Substitutions in a nanobody designed against ribosomal protein L27

The target was 60S ribosomal protein L27 from flowering plants (Mesangiospermae), a component of the large ribosomal subunit. The binder was a nanobody (VHH) of 120 residues.

Target sequence: MVKFLKPGKAVILLQGRFAGRKAVIVRVFEEGTRDRPYGHCLVAGLAKYPKKVIRKDSAKKTAKKSRVKCFMKLVNFTHLMPTRYTLDVDLKDVAAGPDALSTRDKKVAACKAAKARLEERFKTGKNRWFFTKLRF

Starting nanobody sequence: EVQLLESGGGEVQPGGSLRLSCAASGFTVDDTLMSWYRQAPGKQREWVSVINSDGIIRYAESVKGRFTISRDNAKNTLYLQMSSLRAEDTAVYYCARIALDPDEPSEASWGQGTLVTVKP

This is the structural model for those sequences.
């Protein structure tokens, strides 16, 4: 079970406000923490998805279309479904250390860093599946 | 072409059991995310259970311990065994396929649904 939950793994969230959304695992807390004594993950996902960019778009239009809105959330293992896909995006340092999300300012900084990394990844054209909203 | 056909719904007393089936064609059930959803009258569709290609299974908290998802790869069929049914389980139950192939549209494919009614 745990072998399917690694940093960089793409998952689908099953419950909560972001149910049905795609996210990537940032950190794994296999045995939990003091505040959350159960297995859980820190995930980063897309609250708003980027728009399709075409070759003829201006630089300004491309930048506007490439914007995403990100969320970061602690999620119980049982509320996420791992996929077979891994994003080759280094998010290790966006929430480093035990205090990384301890304050509102730290959460905002982590989320801004994750947003920047995911926007850079989208612009490469790789991992298109992750950047496409799952339609129900 | 992808098609999903649910069956096995019906009326049942509280505490009763039903087994729902979802016959699939146009793909193999063990190569995608297969899911059950339900929609009660006047409510939004809600997730019930999911199984992925590796056999990892998840349940909504409201059904955990009472429902069991499974699949039969030889028959290309997804199942939902429901037990200890309650009035709040009354809904149309839908089978869904969620494509994970990057070359396919990121759209769920749905069946027509099968009605489960648990009498008060």
């Amino acid at each position: 079970m745990v072998k399917f939950l690694k940093p960089g793994k793409a998952v689908i969230l099953l419950q909560g406000r972001f149910a049905g959304r795609k996210a990537v695992i940032v950190r794994v807390f296999e045995e939990g923490t003091r505040d959350r004594p159960y297995g859980h993950c820190l995930v980063a996902g897309l609250a708003k998805y980027p728009k399709k960019v075409i070759r003829k778009d201006s630089a300004k239009k491309t930048a506007k279309k490439s914007r995403v809105k990100c969320f970061m959330k602690l999620v119980n293992f049982t509320h996420l479904m791992p996929t077979r896909y891994t994003l080759d995006v280094d998010l290790k340092d966006v929430a480093a250390g035990p205090d990384a999300l301890s304050t509102r300012d730290k959460k905002v900084a982590a989320c801004k860093a994750a947003k920047a990394r995911l926007e850079e990844r989208f612009k490469t054209g790789k991992n298109r599946w992750f950047f496409t909203k799952l339609r129900f | 072409e992808v098609q999903l056909l649910e069956s096995g719904g019906g009326e049942v007393q509280p505490g009763g059991s039903l087994r729902l089936s979802c016959a699939a064609s146009g793909f193999t059930v063990d190569d995608t995310l297969m899911s059950w959803y339900r929609q009660a009258p006047g409510k939004q569709r809600e997730w019930v259970s999911v199984i992925n290609s590796d056999g990892i299974i998840r349940y909504a908290e409201s059904v955990k311990g009472r429902f069991t998802i499974s699949r039969d790869n030889a028959k290309n069929t997804l199942y939902l065994q429901m037990s200890s049914l309650r009035a709040e389980d009354t809904a149309v139950y839908y089978c869904a396929r969620i494509a994970l192939d990057p070359d396919e549209p990121s759209e769920a494919s749905w069946g027509q649904g099968t009605l489960v009614t648990v009498k008060p």

Residues are numbered sequentially along each chain, not by an antibody scheme. The site on the target consisted mostly of loops and strands. One largely nonpolar patch included Phe4, Leu14, Met81 and Pro82, with Arg84 and Tyr85 in the loop that followed. Another ran from Trp129, in a helix, to the C-terminal residues Leu134, Arg135 and Phe136.

In the starting design, the nanobody's second binding loop, CDR2, covered the patch around target Met81, while Asp31 of CDR1 formed a salt bridge with target Arg84. CDR3 reached target Tyr85 and Trp129 and lay along the C-terminal tail, and framework aromatics rested against target Leu14 and Phe136.

All structures and outcomes here were computed rather than measured, with each ranking reflecting how a structure prediction model rated that variant's interface. Each mutant was made from, and compared with, the best design so far, called the template.

The first mutant carried Glu107→Pro in CDR3 and ranked about level with the starting design. Glu107 had rested against target Arg135, whereas the proline found no lasting partner, and neighbouring Ser106 lost its hydrogen bond to target Lys22. Neither contact seemed to count for much here. The starting design remained the template.

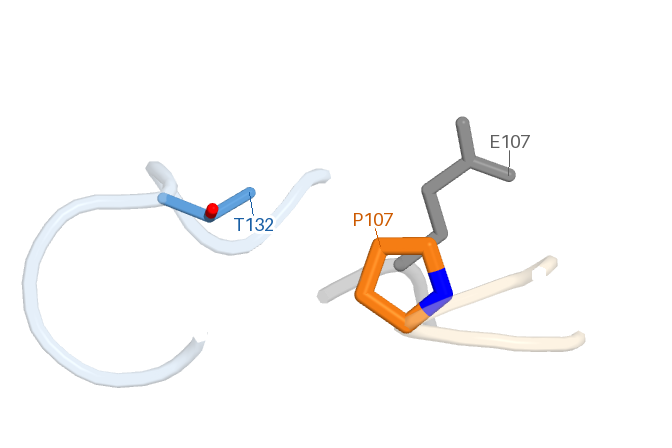
Glu107→Pro near target Thr132, with the old binder laid onto the new pose, the old side chain in gray, the new one in orange and the target in blue. Throughout, dashed lines are the polar contacts of just the one model drawn; the text counts only contacts that most of the models share.

Ser106→Glu, also in CDR3, ranked lower. The serine had hydrogen-bonded to target Lys22, nestled against Thr132 and Leu134, and paired its backbone with that of target Arg135. The mutant could not be placed reliably on the target, so its contacts were unknown. A glutamate near a lysine might look attractive, but this snug position may have had no room for a longer, charged side chain.

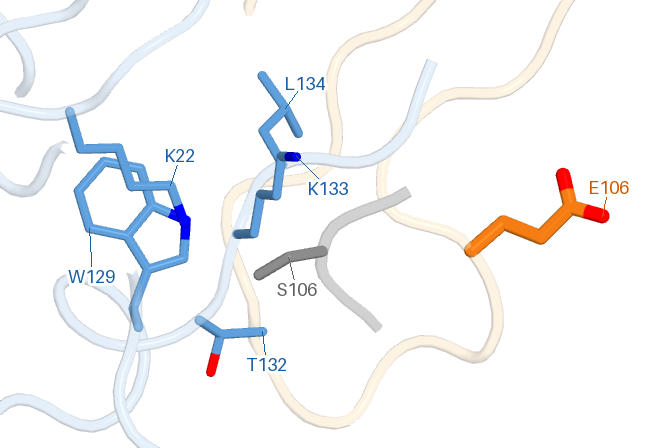
Ser106→Glu laid onto the template's pose, among target Lys22, Thr132 and Leu134.

Combining Ile56→Asn in CDR2 with Ile98→Asp in CDR3 gave a mutant that ranked far lower. Ile56 had lain against target Phe4, Met81 and Pro82, and Ile98 against target Leu134. No trustworthy arrangement of the complex emerged. Polar groups are costly to strip of water when their new neighbours offer no hydrogen bonds, which probably explained the drop, although the two substitutions could not be judged separately.

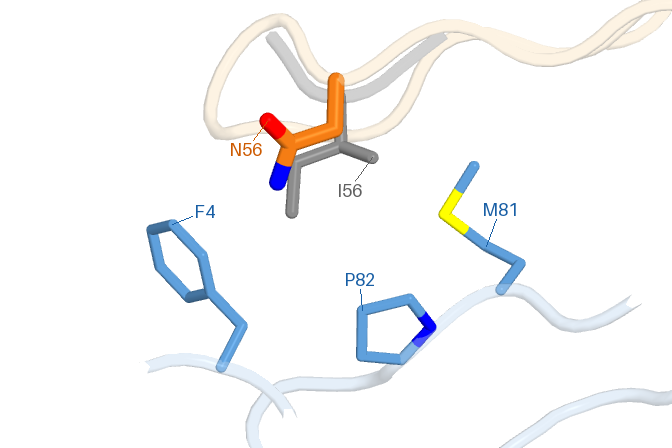
Ile56→Asn laid onto the template's pose, beside target Phe4, Met81 and Pro82.

Asp101→Ser in CDR3 ranked higher. The aspartate had only grazed target Tyr85 and Trp129, and the serine only grazed Trp129, so the contacts did not explain the gain. Removing a charge that had no partner on the target may have helped, or the loop may have settled more easily. This mutant became the template.

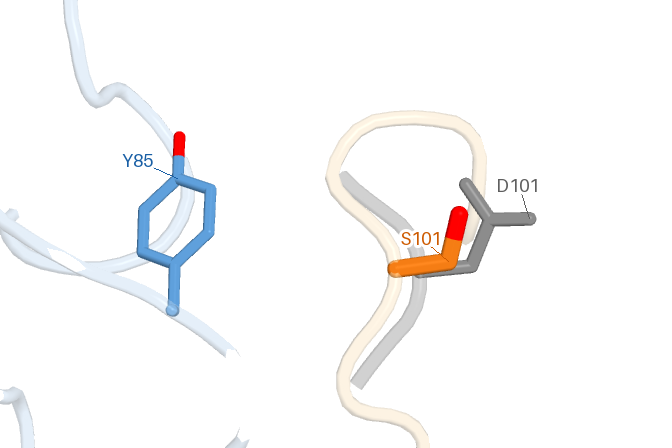
Asp101→Ser beside target Tyr85.

With Ala99→Val in the same loop, the design ranked lower. The alanine's backbone had hydrogen-bonded to target Trp129, while the valine kept no regular contact. The loop rearranged: binder Leu100 traded target Trp129 for Tyr85, binder Glu104 made a backbone hydrogen bond with Trp129, and binder Pro105 met target Arg128. Binder Val50 and Ser106 also came away from target Leu14 and Thr132, respectively. Valine branches close to the backbone and may have pushed CDR3 into a less suitable shape.

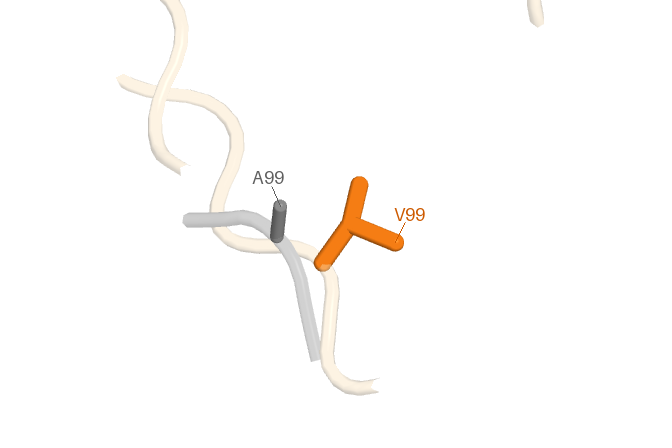
Ala99→Val, with no target residue close enough to be drawn.

The next mutant paired Asp31→Glu in CDR1 with Ile98→Thr in CDR3, and it ranked lower. Glu31 kept the negative charge but not the salt bridge to target Arg84, a reminder that such bridges depend on geometry too. Ile98 touched both target Leu134 and Phe136 in the template, whereas the smaller, more polar threonine reached only Leu134. Binder Leu33 also lost contact with target Met81. Either substitution could have been responsible.

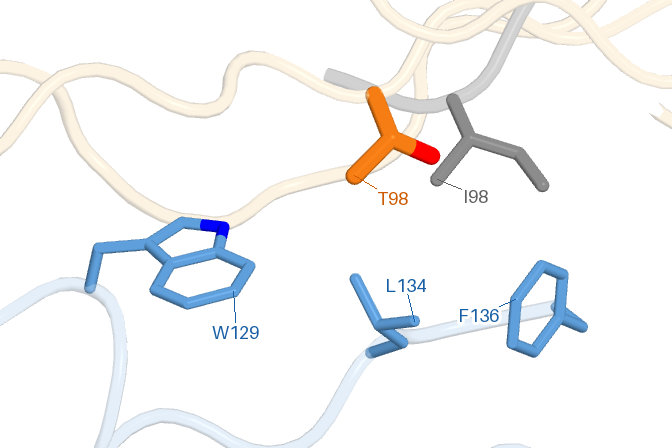
Ile98→Thr beside target Trp129, Leu134 and Phe136.

Leu33→Tyr in CDR1, together with the reversion Ser101→Asp, ranked far lower. Leu33 had sat against target Met81 and Ser101 had brushed target Trp129, but the mutant's placement was too uncertain to interpret. The reversion undid an earlier gain, and the bulky tyrosine may have added a cost of its own near the methionine.

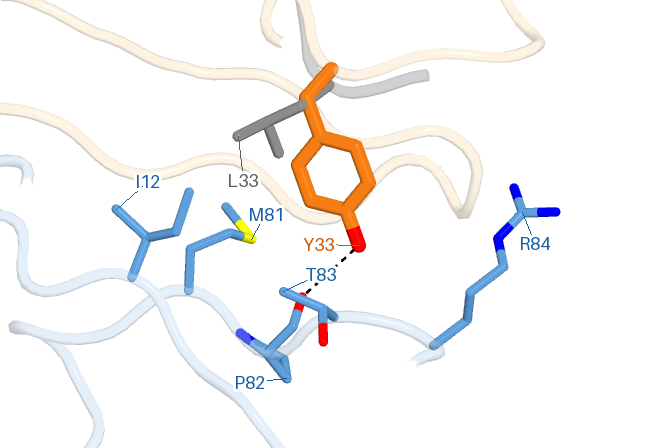
Leu33→Tyr near target Ile12 and the stretch from Met81 to Arg84.

Leu100→Tyr in CDR3 ranked lower than the template. The leucine had contacted target Thr83 and Trp129. The tyrosine kept both and added Arg84, and binder Glu107 gained a salt bridge to target Arg135. These additions did not account for the result, though a rigid ring with a polar tip may have fitted less comfortably than leucine.

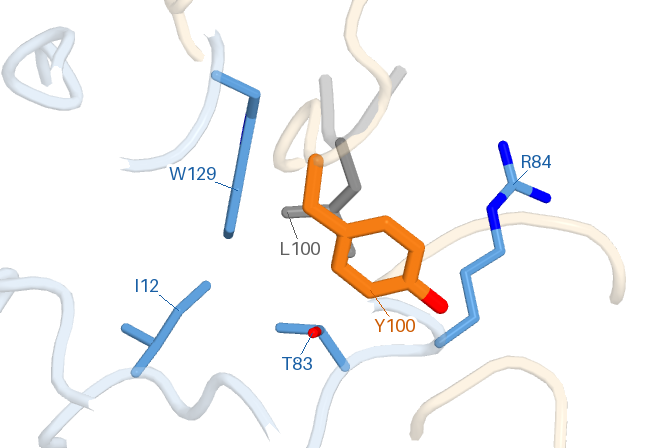
Leu100→Tyr among target Ile12, Thr83, Arg84 and Trp129.

A mutant with both Ile98→Leu and Ser106→Asp in CDR3 ranked lower. Leu98 held on to target Leu134 but not Phe136. Asp106 merely skimmed target Trp129 and Thr132, without the serine's hydrogen bonds to Lys22 and the Arg135 backbone. Binder Ala108 also left target Phe136, while binder Asp31 gained a backbone hydrogen bond to target Arg84. The pattern suggested that CDR3 had loosened from the target's tail, without showing which substitution was the cause.

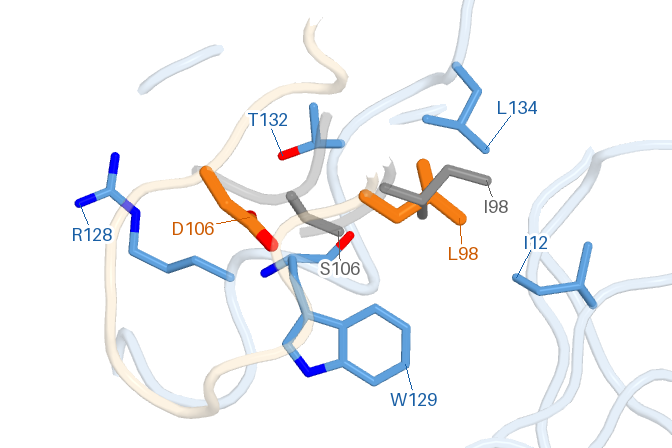
Ser106→Asp and Ile98→Leu near target Trp129, Thr132 and Leu134, with the old binder laid onto the new pose.

Ser106→Asp on its own ranked lower as well. The serine's contacts with target Lys22, Thr132 and Arg135 gave way to a complex that could not be modelled with confidence. Both acidic residues had now fared worse here, so glutamate's length was unlikely to be the whole problem. A small, uncharged side chain probably suited the close approach of the two backbones.

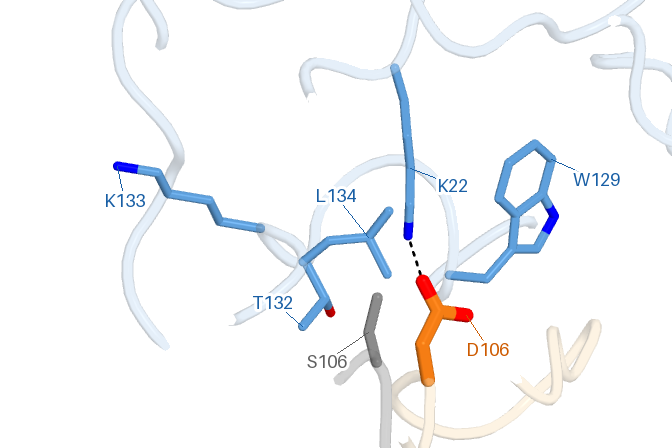
Ser106→Asp among target Lys22, Trp129, Thr132 and Leu134.

Val29→Ser in CDR1, combined with Ile98→Leu, ranked far higher. Neither valine nor serine at position 29 made a persistent contact, and Leu98 met the same target residues as isoleucine, Leu134 and Phe136. The gains lay around target Arg84, which formed new salt bridges with binder Asp30 and Asp54 and pressed against binder Asp31. In exchange, binder Tyr37 left target Phe136, Asp54 left target Phe4, and binder Asn52 lost its hydrogen bond to the backbone of target Pro82.

Ser29 may have let CDR1 shift so that the aspartates could gather around the positively charged arginine, but it was never tested alone, and the credit belonged to the pair. Both substitutions joined Ser101 in the new template.

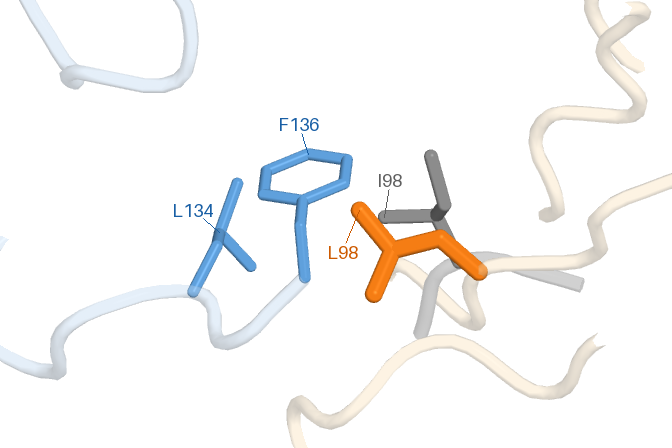
Ile98→Leu beside target Leu134 and Phe136.

When Arg58→Lys in CDR2 was combined with Leu98→Phe, the mutant ranked lower. Lysine preserved the arginine's hydrogen bonds to the backbone of target Phe77 and Leu80 and its contacts with Thr78 and Met81, but no longer reached Leu14. Phe98 added target Ile12 to Leu134 and Phe136. Binder Asp31, Leu33 and Tyr37 gained contacts, while binder Ile56 lost target Pro82 and Ser106 lost target Leu134. Arginine's broad, flat end may have covered its patch better, or the phenyl ring may have displaced its neighbours.

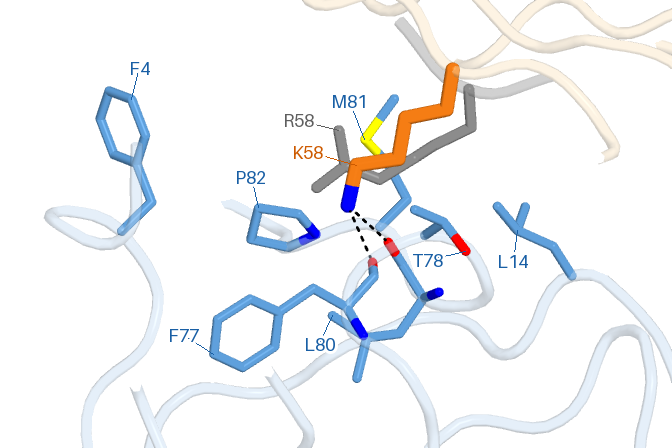
Arg58→Lys among target Leu14, Phe77, Thr78, Leu80 and Met81.

Asp31→Asn with the reversion Leu98→Ile left the ranking essentially unchanged. Asn31 gave up the salt bridge but stayed against target Arg84 and hydrogen-bonded to Tyr85. Ile98 kept target Leu134 and Phe136, and binder Trp47 picked up target Gln15. Unless opposing effects cancelled, leucine and isoleucine were about equally suitable, and the charge at position 31 was dispensable, perhaps because Asp30 and Asp54 still paired with the arginine. The template was retained.

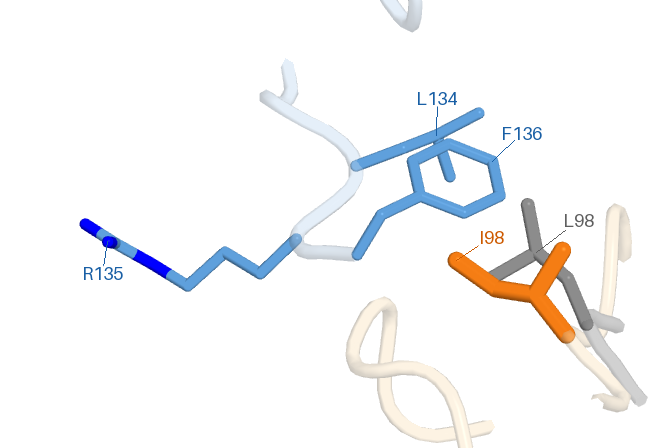
Leu98→Ile beside target Leu134, Arg135 and Phe136.

Asn52→Val in CDR2 ranked far lower. The asparagine had leaned on target Met81, and the valine mutant yielded no dependable docking. That contact did not explain so large a fall, since a nonpolar residue would ordinarily suit a methionine. Asparagine often stabilizes turns through local hydrogen bonds, so it may have been supporting the shape of CDR2.

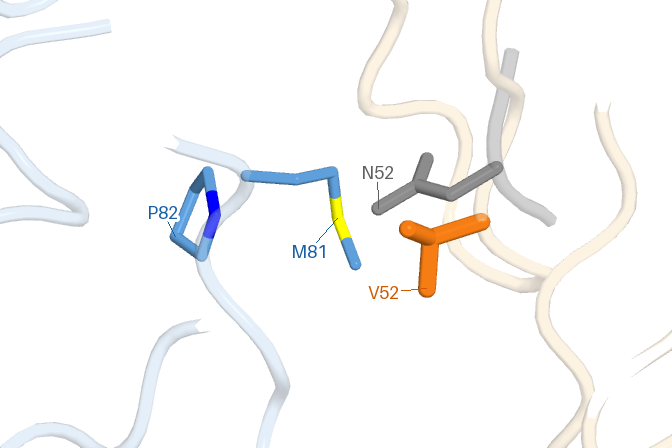
Asn52→Val beside target Met81 and Pro82.

The mutant carrying Asp31→Leu and Asp54→Gln ranked far lower. Both aspartates had formed salt bridges with target Arg84. Leu31 still lay against the arginine but offered it no charge, and Gln54 made only glancing contact with target Phe4. Binder Leu98 also lost target Phe136. Set beside the tolerated Asn31 mutant, this suggested that removing both charges was too much, although a particular need for Asp54, or for a polar residue at 31, fitted equally well.

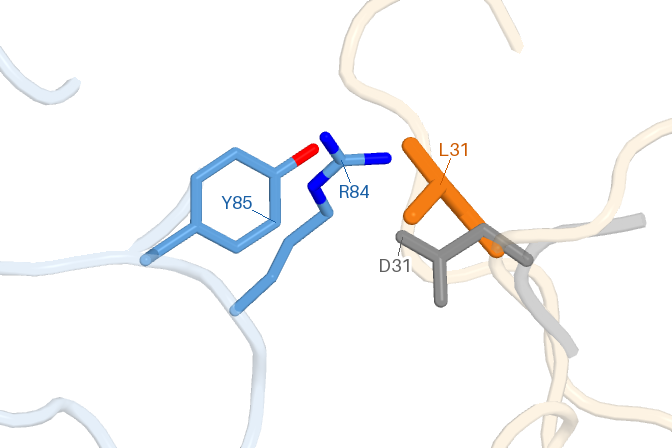
Asp31→Leu beside target Arg84 and Tyr85.

Leu33→Tyr, this time alone, ranked far lower. Where leucine had simply rested on target Met81, tyrosine also touched Ile12 and hydrogen-bonded to the backbone of Met81 and Pro82, and binder Trp47 gained target Gln15. However, binder Asp31 lost its salt bridge to target Arg84. The Asn31 mutant had tolerated that loss, so the larger ring probably disturbed the fit of CDR1 more broadly.

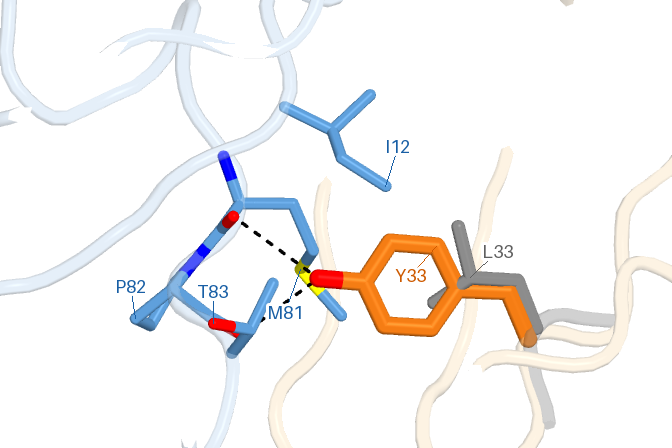
Leu33→Tyr among target Ile12, Met81, Pro82 and Thr83.

The best design overall was therefore the template carrying Val29→Ser, Ile98→Leu and Asp101→Ser. It ranked far higher than the starting design, and its interface was predicted with confidence.

Final nanobody sequence: EVQLLESGGGEVQPGGSLRLSCAASGFTSDDTLMSWYRQAPGKQREWVSVINSDGIIRYAESVKGRFTISRDNAKNTLYLQMSSLRAEDTAVYYCARLALSPDEPSEASWGQGTLVTVKP

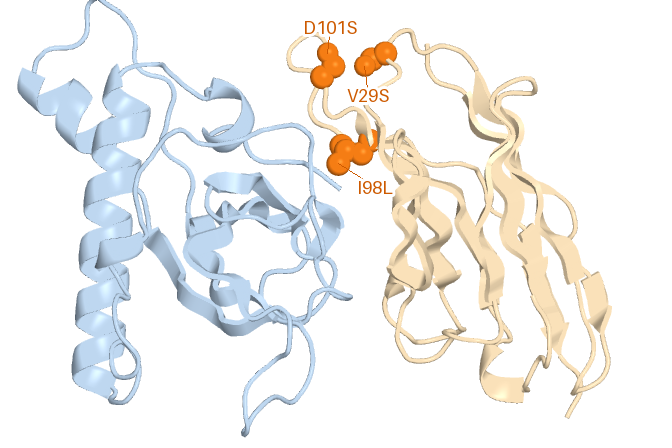
The whole final complex, with the target in pale blue, the binder in pale orange and the side chains that differ from the start as orange spheres.

Taken together, the predictions favored a binder that surrounded target Arg84 with acidic side chains, here Asp30, Asp31 and Asp54, with asparagine apparently acceptable at 31. Over the patch around target Leu14 and Met81, the favored design placed nonpolar Leu33, Trp47, Val50 and Ile56, along with Asn52 and an Arg58 that hydrogen-bonded to the target backbone. Toward the target's C terminus, the predictions favored leucine or isoleucine at binder position 98 against Leu134 and Phe136, leucine at 100 against Trp129, and a small, neutral Ser106 that, like Ala108, paired with the backbone of target Arg135. Small residues also did well at binder positions with little side-chain contact: Ala99, Ser101 and, in combination with Leu98, Ser29.

The predictions disfavored acids at binder position 106, tyrosine at 33 or 100, and valine at 52 or 99. On the less direct evidence of paired substitutions, they also argued against polar residues at 56 and 98, against Lys58 together with Phe98, and against removing the charges at 31 and 54 at once. Larger aromatic side chains repeatedly added contacts in mutants that ranked lower, so predicted binding to this target appeared to depend more on fit and well-placed charge than on bulk.